The target was LptC from unclassified Ignavibacteria, the periplasmic protein of the ABC transporter that exports lipopolysaccharide.

Target sequence (possibly a single domain): MNYKNFLFVFLSLFISDCNKESTTEPTDALPAIDLLVGNQYLFNYGEFSGIVYFDWFMTTHILRDTIIEENKYFIFSSGEIARTTSTTVFLWNGYTDIIWYRFDVELGDDIIYFGKQLKVTSITTDAVFVSTQKIISASNADFTPDTTITIRYATKFGILSTSKMISDKRWGSRLEGAKINSIKYGNYFP

Starting minibinder, 63 residues: DLEELLYRKVAELFPDYPPVRYEEQARYDDDGDIVRVTIKVYDADDGDLIAIVSISPRPEVLD

Backbone model:
């Protein structure tokens, strides 16, 4: 299936959570995206390398959760280990927490996406499938004609699309559907 | 050849060798030329569809 079957998560699975959070935590702060075990995401991927075009549909599932350094992470079938706050989605890279993407941004802000500097080019409120969400787009800050990186992401759903172009090679992904907390959105395999 | 390239892509996407089952289909234009080849990939154990992988030639303007 994938080489990420060797992902090793040997962390304590038992964490005492009998204590409530303090009154300094916002009581109505919702997580930026909906991460739950059993969620499914159908993506369409595309790759163009000169003379042929590949495209494929494939699902990603949230398989389980785990506790790493007192935070709850969700393990995706594609290998990501992610958590969310009300503003920020983090990845665990095996050693530390890194920012994957964040929602507390303004137009023109710089963000780092897998080591590349992007600028926020759009912040809108619009439909994702039939659900109104905050949608953020960002692209690389330099205008080199042979390199373009873009992302679009939304509250609740997460990554909506990615695009990368280097010279004449292009790769991209687009969210086609999701199953979140047993609720189906968009397209999915029958 | 398109089929060979497609199977190489499928092997790239599923590099481990637990069994998967494939169903292949080709689409042709009016002249009988292949315009798309698709492989449906199923989990061999439970039969679930796990991917649909396709290849198409790039349309070229030729004179």
């Amino acid at each position: 299936m994938n080489y990420k079957n060797f992902l090793f998560v040997f962390l304590s699975l038992f964490i005492s959570d009998c204590n409530k959070e303090s009154t300094t935590e916002p009581t109505d702060a919702l997580p930026a995206i909906d991460l739950l075990v059993g969620n499914q995401y159908l993506f369409n991927y595309g790759e163009f390398s000169g003379i042929v075009y590949f495209d494929w549909f494939m699902t990603t599932h949230i398989l389980r959760d785990t506790i790493i350094e007192e935070n709850k992470y969700f393990i995706f079938s594609s290998g990501e280990i992610a958590r969310t706050t009300s503003t920020t989605v983090f990845l665990w890279n095996g050693y530390t927490d890194i920012i994957w993407y964040r929602f507390d941004v303004e137009l023109g802000d710089d963000i780092i996406y897998f080591g590349k500097q992007l600028k926020v080019t759009s912040i809108t409120t619009d439909a994702v499938f039939v659900s109104t969400q905050k949608i953020i787009s960002a692209s690389n800050a330099d205008f080199t004609p042979d390199t373009t990186i873009t992302i679009r992401y939304a509250t609740k759903f997460g990554i909506l699309s990615t695009s990368k172009m280097i010279s004449d090679k292009r790769w991209g992904s687009r969210l086609e559907g999701a199953k979140i907390n047993s609720i189906k959105y968009g397209n999915y395999f029958p | 050849d398109l089929e060979e390239l497609l199977y190489r892509k499928v092997a790239e996407l599923f590099p481990d060798y637990p069994p998967v089952r494939y169903e292949e289909q080709a689409r042709y234009d009016d002249d009988g030329d292949i315009v798309r080849v698709t492989i449906k990939v199923y989990d061999a154990d439970d039969g679930d569809l796990i991917a649909i992988v396709s290849i198409s030639p790039r349309p070229e303007v030729l004179d």

The site centred on an aromatic-rich, mostly β-strand stretch of the target from Glu47 to His61, together with the loop residues Asp168 and Phe189. The binder's third strand paired with it through backbone hydrogen bonds from Ile52, Ser54 and Ser56 to target Phe57, Asp55 and Tyr53, respectively. The binder's first helix covered target Phe54 and Trp56, and its Lys9 and Arg36 formed salt bridges with target Glu47 and Asp55. All structures and effects on binding were computed, not measured. Each mutant was built on, and compared with, the incumbent, the best design so far.

Mutant L6I+K9Q was predicted to be strongly affinity-lowering. Binder Gln9 still lay against target Phe54 but lost the Glu47 salt bridge and the Trp56 contact, while Ile6, like leucine, only grazed Phe54. Binder Ile52 also stopped packing against target Phe57. Removal of the positive charge was a plausible cause, although the mutations were not tested separately.

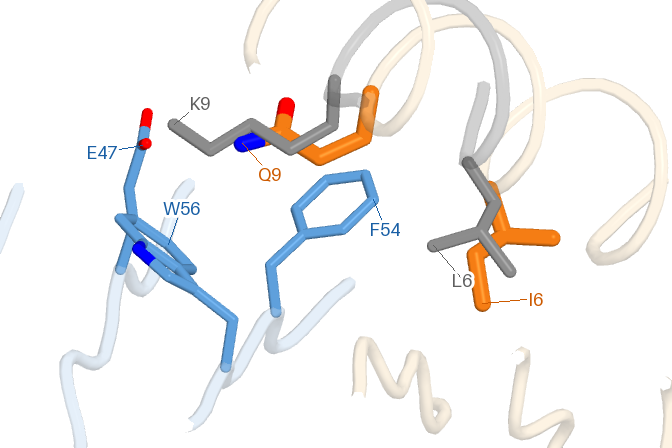
K9Q and L6I are shown with target Glu47, Phe54 and Trp56, with old side chains in gray, new ones in orange and target residues in blue. Each close-up shows one of several predicted models, with close polar atoms joined by dashes; some don't hold up in repeat predictions, and the text doesn't count them.

For F14G+A51K+V53M, the prediction was that binding deteriorated sharply. On the binder's third strand, Lys51 and Met53 kept their predecessors' contacts with target Met58 and Trp56, whereas Gly14 gave up a marginal contact with Met58. The binder shifted, and its Ile52 lost its packing against target Phe57, suggesting that the new side chains together disturbed the fit.

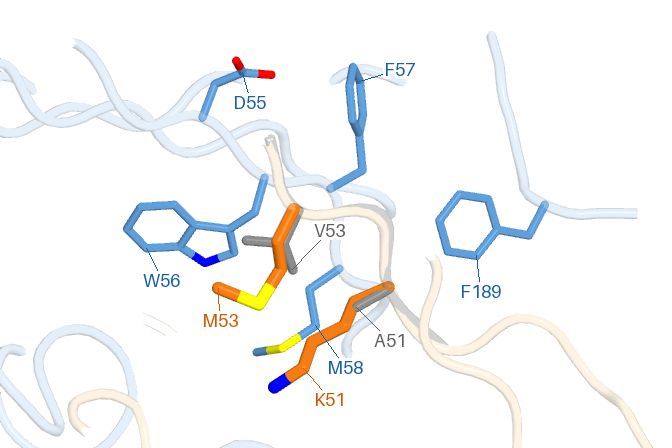
A51K and V53M are shown with target Trp56, Phe57 and Met58.

Modelled binding with L49N+V53E+R58Y worsened greatly. The binder could no longer be placed reliably, so its new contacts were unknown. Previously, Leu49 had rested on target Phe189, Val53 on Trp56, and Arg58 on Phe48 and Ile51. Setting polar asparagine and charged glutamate against aromatic rings was probably unfavourable.

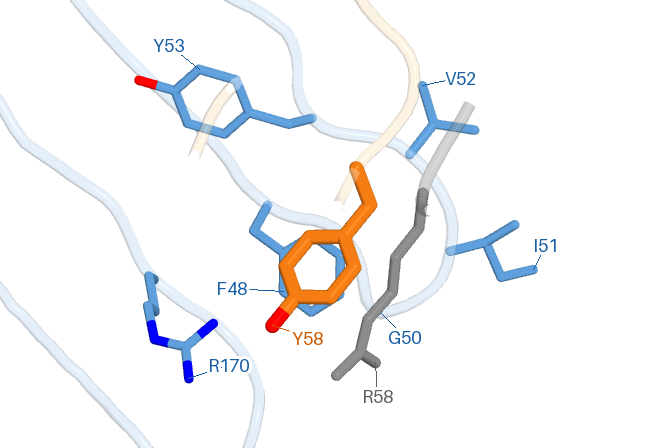
R58Y is shown with target Phe48, Gly50 and Ile51.

For the L6F+K9Y mutant, computed binding to the target deteriorated severely, and no dependable arrangement of the complex emerged. Tyrosine could not reproduce the charge pairing of binder Lys9 with target Glu47, and the added rings may have crowded the helix against target Phe54.

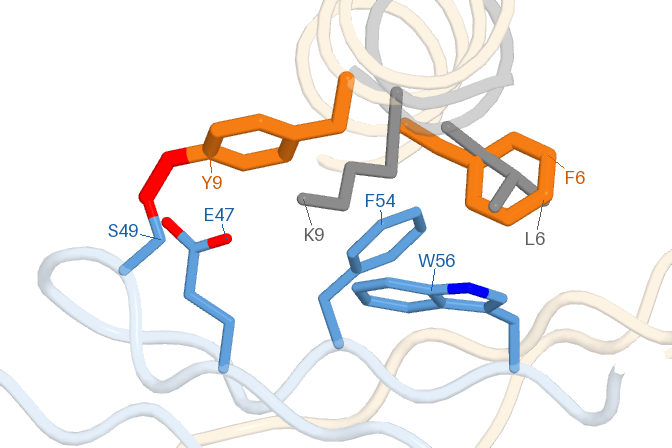
K9Y and L6F are shown with target Glu47, Phe54 and Trp56.

Relative to the incumbent, L6A+F14Y greatly weakened the predicted association. Both positions remained peripheral, brushing target Phe54 and Met58 as before. Elsewhere, binder Ala51 and Ile52 lost their packing against target Met58 and Phe57. The effect may have been indirect, since contacts at the mutated positions did not explain it.

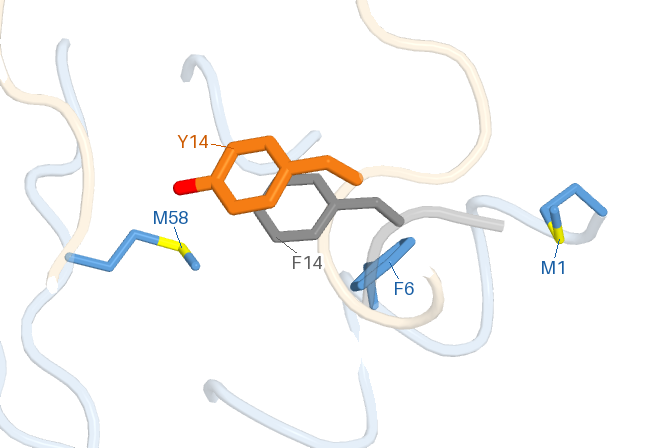
F14Y is shown with target Met1, Phe6 and Met58.

Binding after L5A+L13I+F14M was tentatively predicted to be unchanged, and the incumbent stayed. Binder Ile13 kept the contact with target Trp56 and added Met58, which Met14 also engaged more closely than phenylalanine had. The binder shifted, Ala5 no longer grazed target Val52, and Lys9 left Trp56 while retaining its salt bridge. Gains and losses in hydrophobic packing may have cancelled.

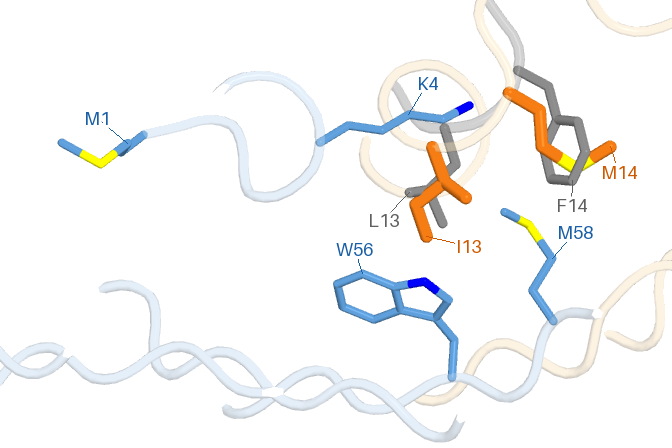
L13I and F14M are shown with target Trp56 and Met58.

Mutant P18F+S56M+R58F was predicted to be roughly affinity-preserving and was not adopted. Binder Met56 kept the backbone hydrogen bond to target Tyr53 and added packing against it. Phe58 lost all of the arginine's contacts with target Phe48, Gly50 and Ile51, and Phe18 made no lasting contact. Either Arg58 was dispensable or the new packing compensated for it.

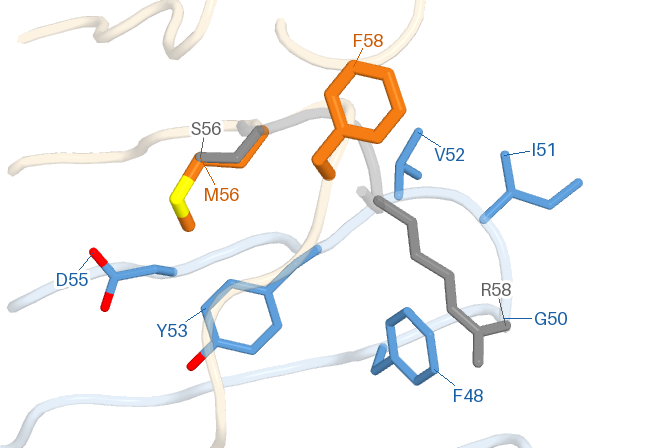
R58F and S56M are shown with target Phe48, Gly50, Ile51 and Tyr53.

For V53A+I55K, the computed result was a steep loss of binding, with no credible placement of the binder. Its Val53 had sat against target Trp56, and its Ile55 against Val52 and Phe54. Shortening one side chain and charging the other probably left this hydrophobic surface poorly matched.

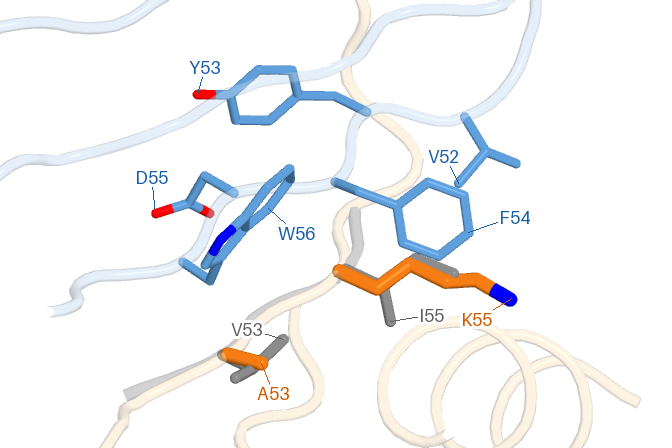
I55K and V53A are shown with target Val52, Phe54 and Trp56.

Predicted binding with K9A+L13F+L49I worsened greatly, and the binder's position became uncertain. Alanine could not maintain the salt bridge to target Glu47. Replacing the leucines that had met target Trp56 and Phe189 with differently shaped side chains may have added to the cost.

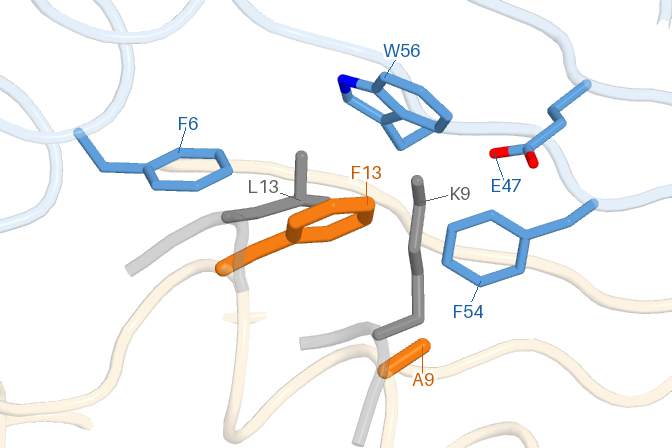
L13F and K9A are shown with target Glu47, Phe54 and Trp56.

For the F14Y+I52M mutant, modelled binding deteriorated. Binder Met52 kept the backbone hydrogen bond and packing with target Phe57 but lost Phe189, while Tyr14 settled against Met58. As the binder shifted, its Pro59 and Leu62 reached target Phe48 and Arg170, but Ala51 left Met58, and Arg58 lost Phe48 and its backbone bond to Ile51. Branched isoleucine may have suited the space between Phe57 and Phe189 better.

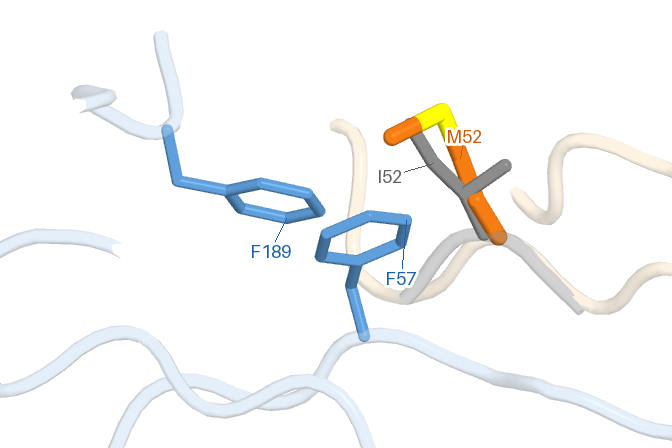
I52M is shown with target Phe57 and Phe189.

Relative to the incumbent, L13N+D16T+I50L severely weakened the computed association. Binder Asn13 lost the leucine's packing against target Trp56, a likely cost of putting a small polar group beside an indole ring. Thr16 lost a faint contact with target Met1, and Leu50 stayed peripheral. Binder Leu6 gained packing against target Phe54, while Arg58 lost it against Phe48.

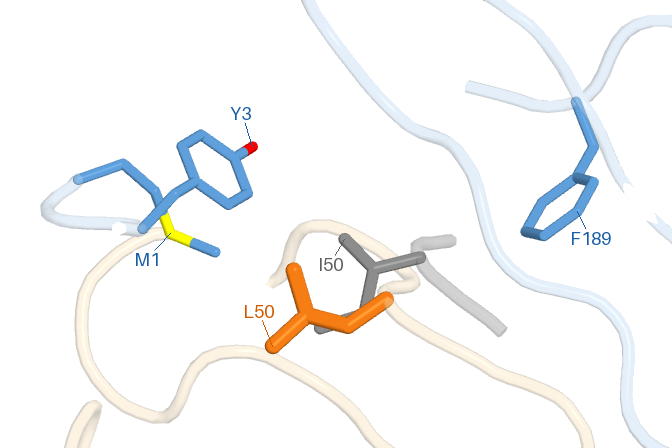
I50L is shown with target Met1, Tyr3 and Phe189.

Binding after P19N+D48E+I55V was predicted to improve, and this mutant became the incumbent. Binder Val55 covered target Val52 and Phe54 as isoleucine had, and Leu5 now packed against Val52. Loop positions 19 and 48 had no persistent target contact before or after. The smaller valine may have let the helix settle closer, but no single mutation could be credited.

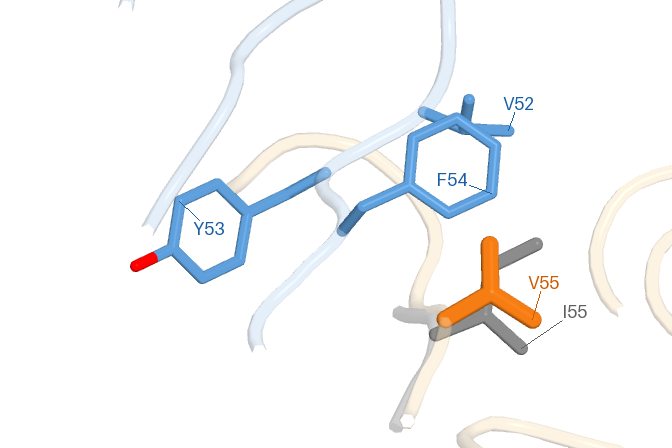
I55V is shown with target Val52, Tyr53 and Phe54.

Mutant L13Y+Y17N+I50D was predicted to be strongly affinity-lowering and gave no trustworthy model of the complex. Tyrosine may have been too bulky where binder Leu13 had met target Trp56, and Asp50 introduced a charge where isoleucine had skirted target Phe57 and Phe189. Binder Tyr17 had made no stable target contact.

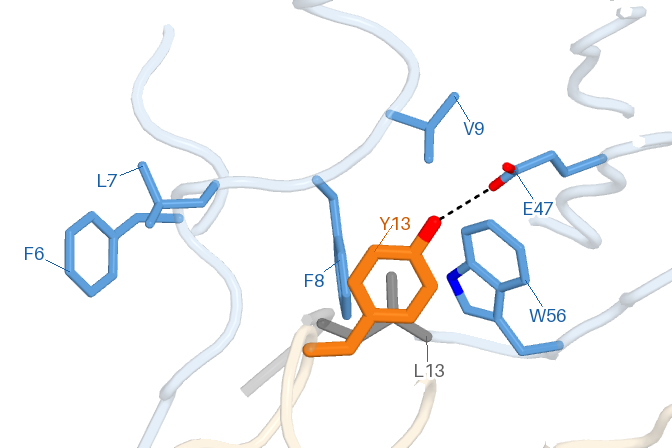
L13Y is shown with target Phe6, Glu47 and Trp56.

For D16Q+S56E+P57Q, the prediction was that binding deteriorated. Binder Glu56 kept its backbone bond to target Tyr53 and packed against it, Gln57 engaged Ile51 more closely, and position 16 stayed out of contact. However, binder Val55 lost target Val52, and Arg58 lost its Gly50 hydrogen bond and Ile51 packing. Removing the rigid proline may have loosened the end of the strand.

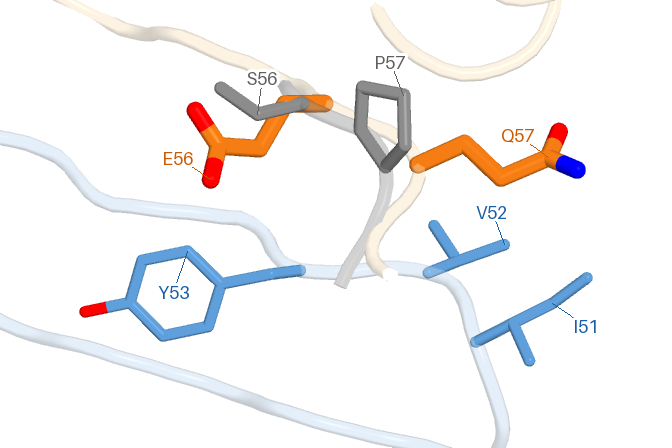
S56E and P57Q are shown with target Ile51, Val52 and Tyr53.

Computed binding with L6V+I50L improved, and both mutations were kept. Binder Val6 only grazed target Phe54, and Leu50 stayed at the margin of Phe57, Met58, Thr59 and Phe189, so the unchanged contacts did not explain the gain. I50L had also been part of L13N+D16T+I50L, suggesting that its companions drove that earlier loss.

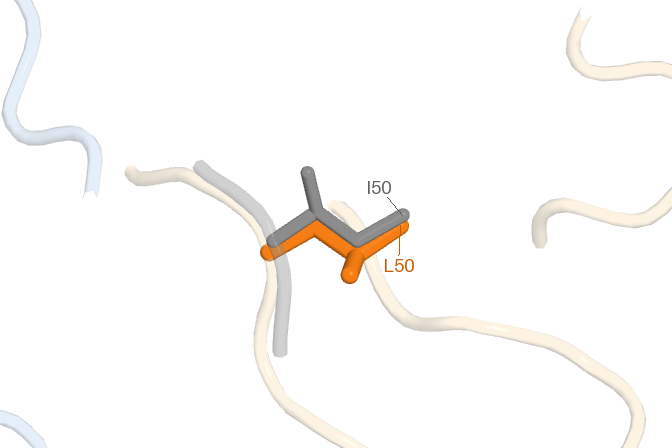
I50L is shown with no target residue close enough to be drawn.

The best design overall carried L6V+P19N+D48E+I50L+I55V. It was predicted to bind better than the starting design, and its interface was modelled with confidence.

Final sequence: DLEELVYRKVAELFPDYPNVRYEEQARYDDDGDIVRVTIKVYDADDGELLAIVSVSPRPEVLD

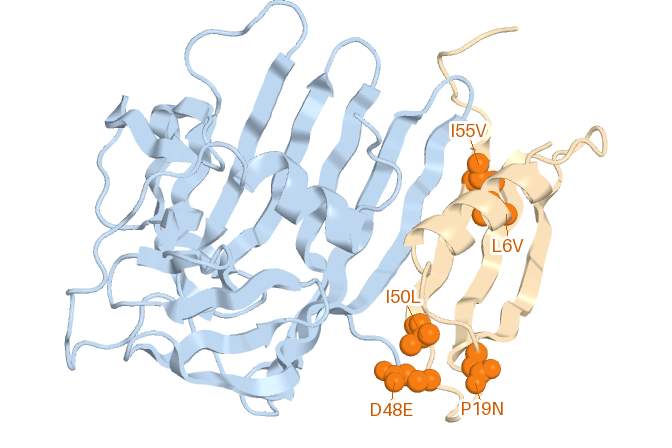
The final complex is shown with the target in pale blue, the binder in pale orange and the side chains that differ from the start as orange spheres.

Taken together, the predictions favoured a binder strand whose backbone at positions 52, 54 and 56 paired with target Phe57, Asp55 and Tyr53, and whose compact, branched side chains covered the adjoining hydrophobic surface. Binder Ile52 met target Phe57 and Phe189, Val53 met Trp56, and Val55 met Val52 and Phe54. On the helix, they favoured Lys9 opposite target Glu47 and an aliphatic residue at position 13 against Trp56, supported by hydrophobic contacts from Leu5 and the loop residue Phe14. Binder Arg36 retained its salt bridge with target Asp55 but was never varied, and Arg58 engaged the target loop around Gly50, although one mutant tolerated its replacement.

Because mutations always came in groups, the preferences at individual positions remained inferences. The predictions disfavoured combinations that removed Lys9, made position 13 polar or aromatic, placed a charge at position 50, 51, 53 or 55, or drew binder Ile52 away from target Phe57 or Phe189.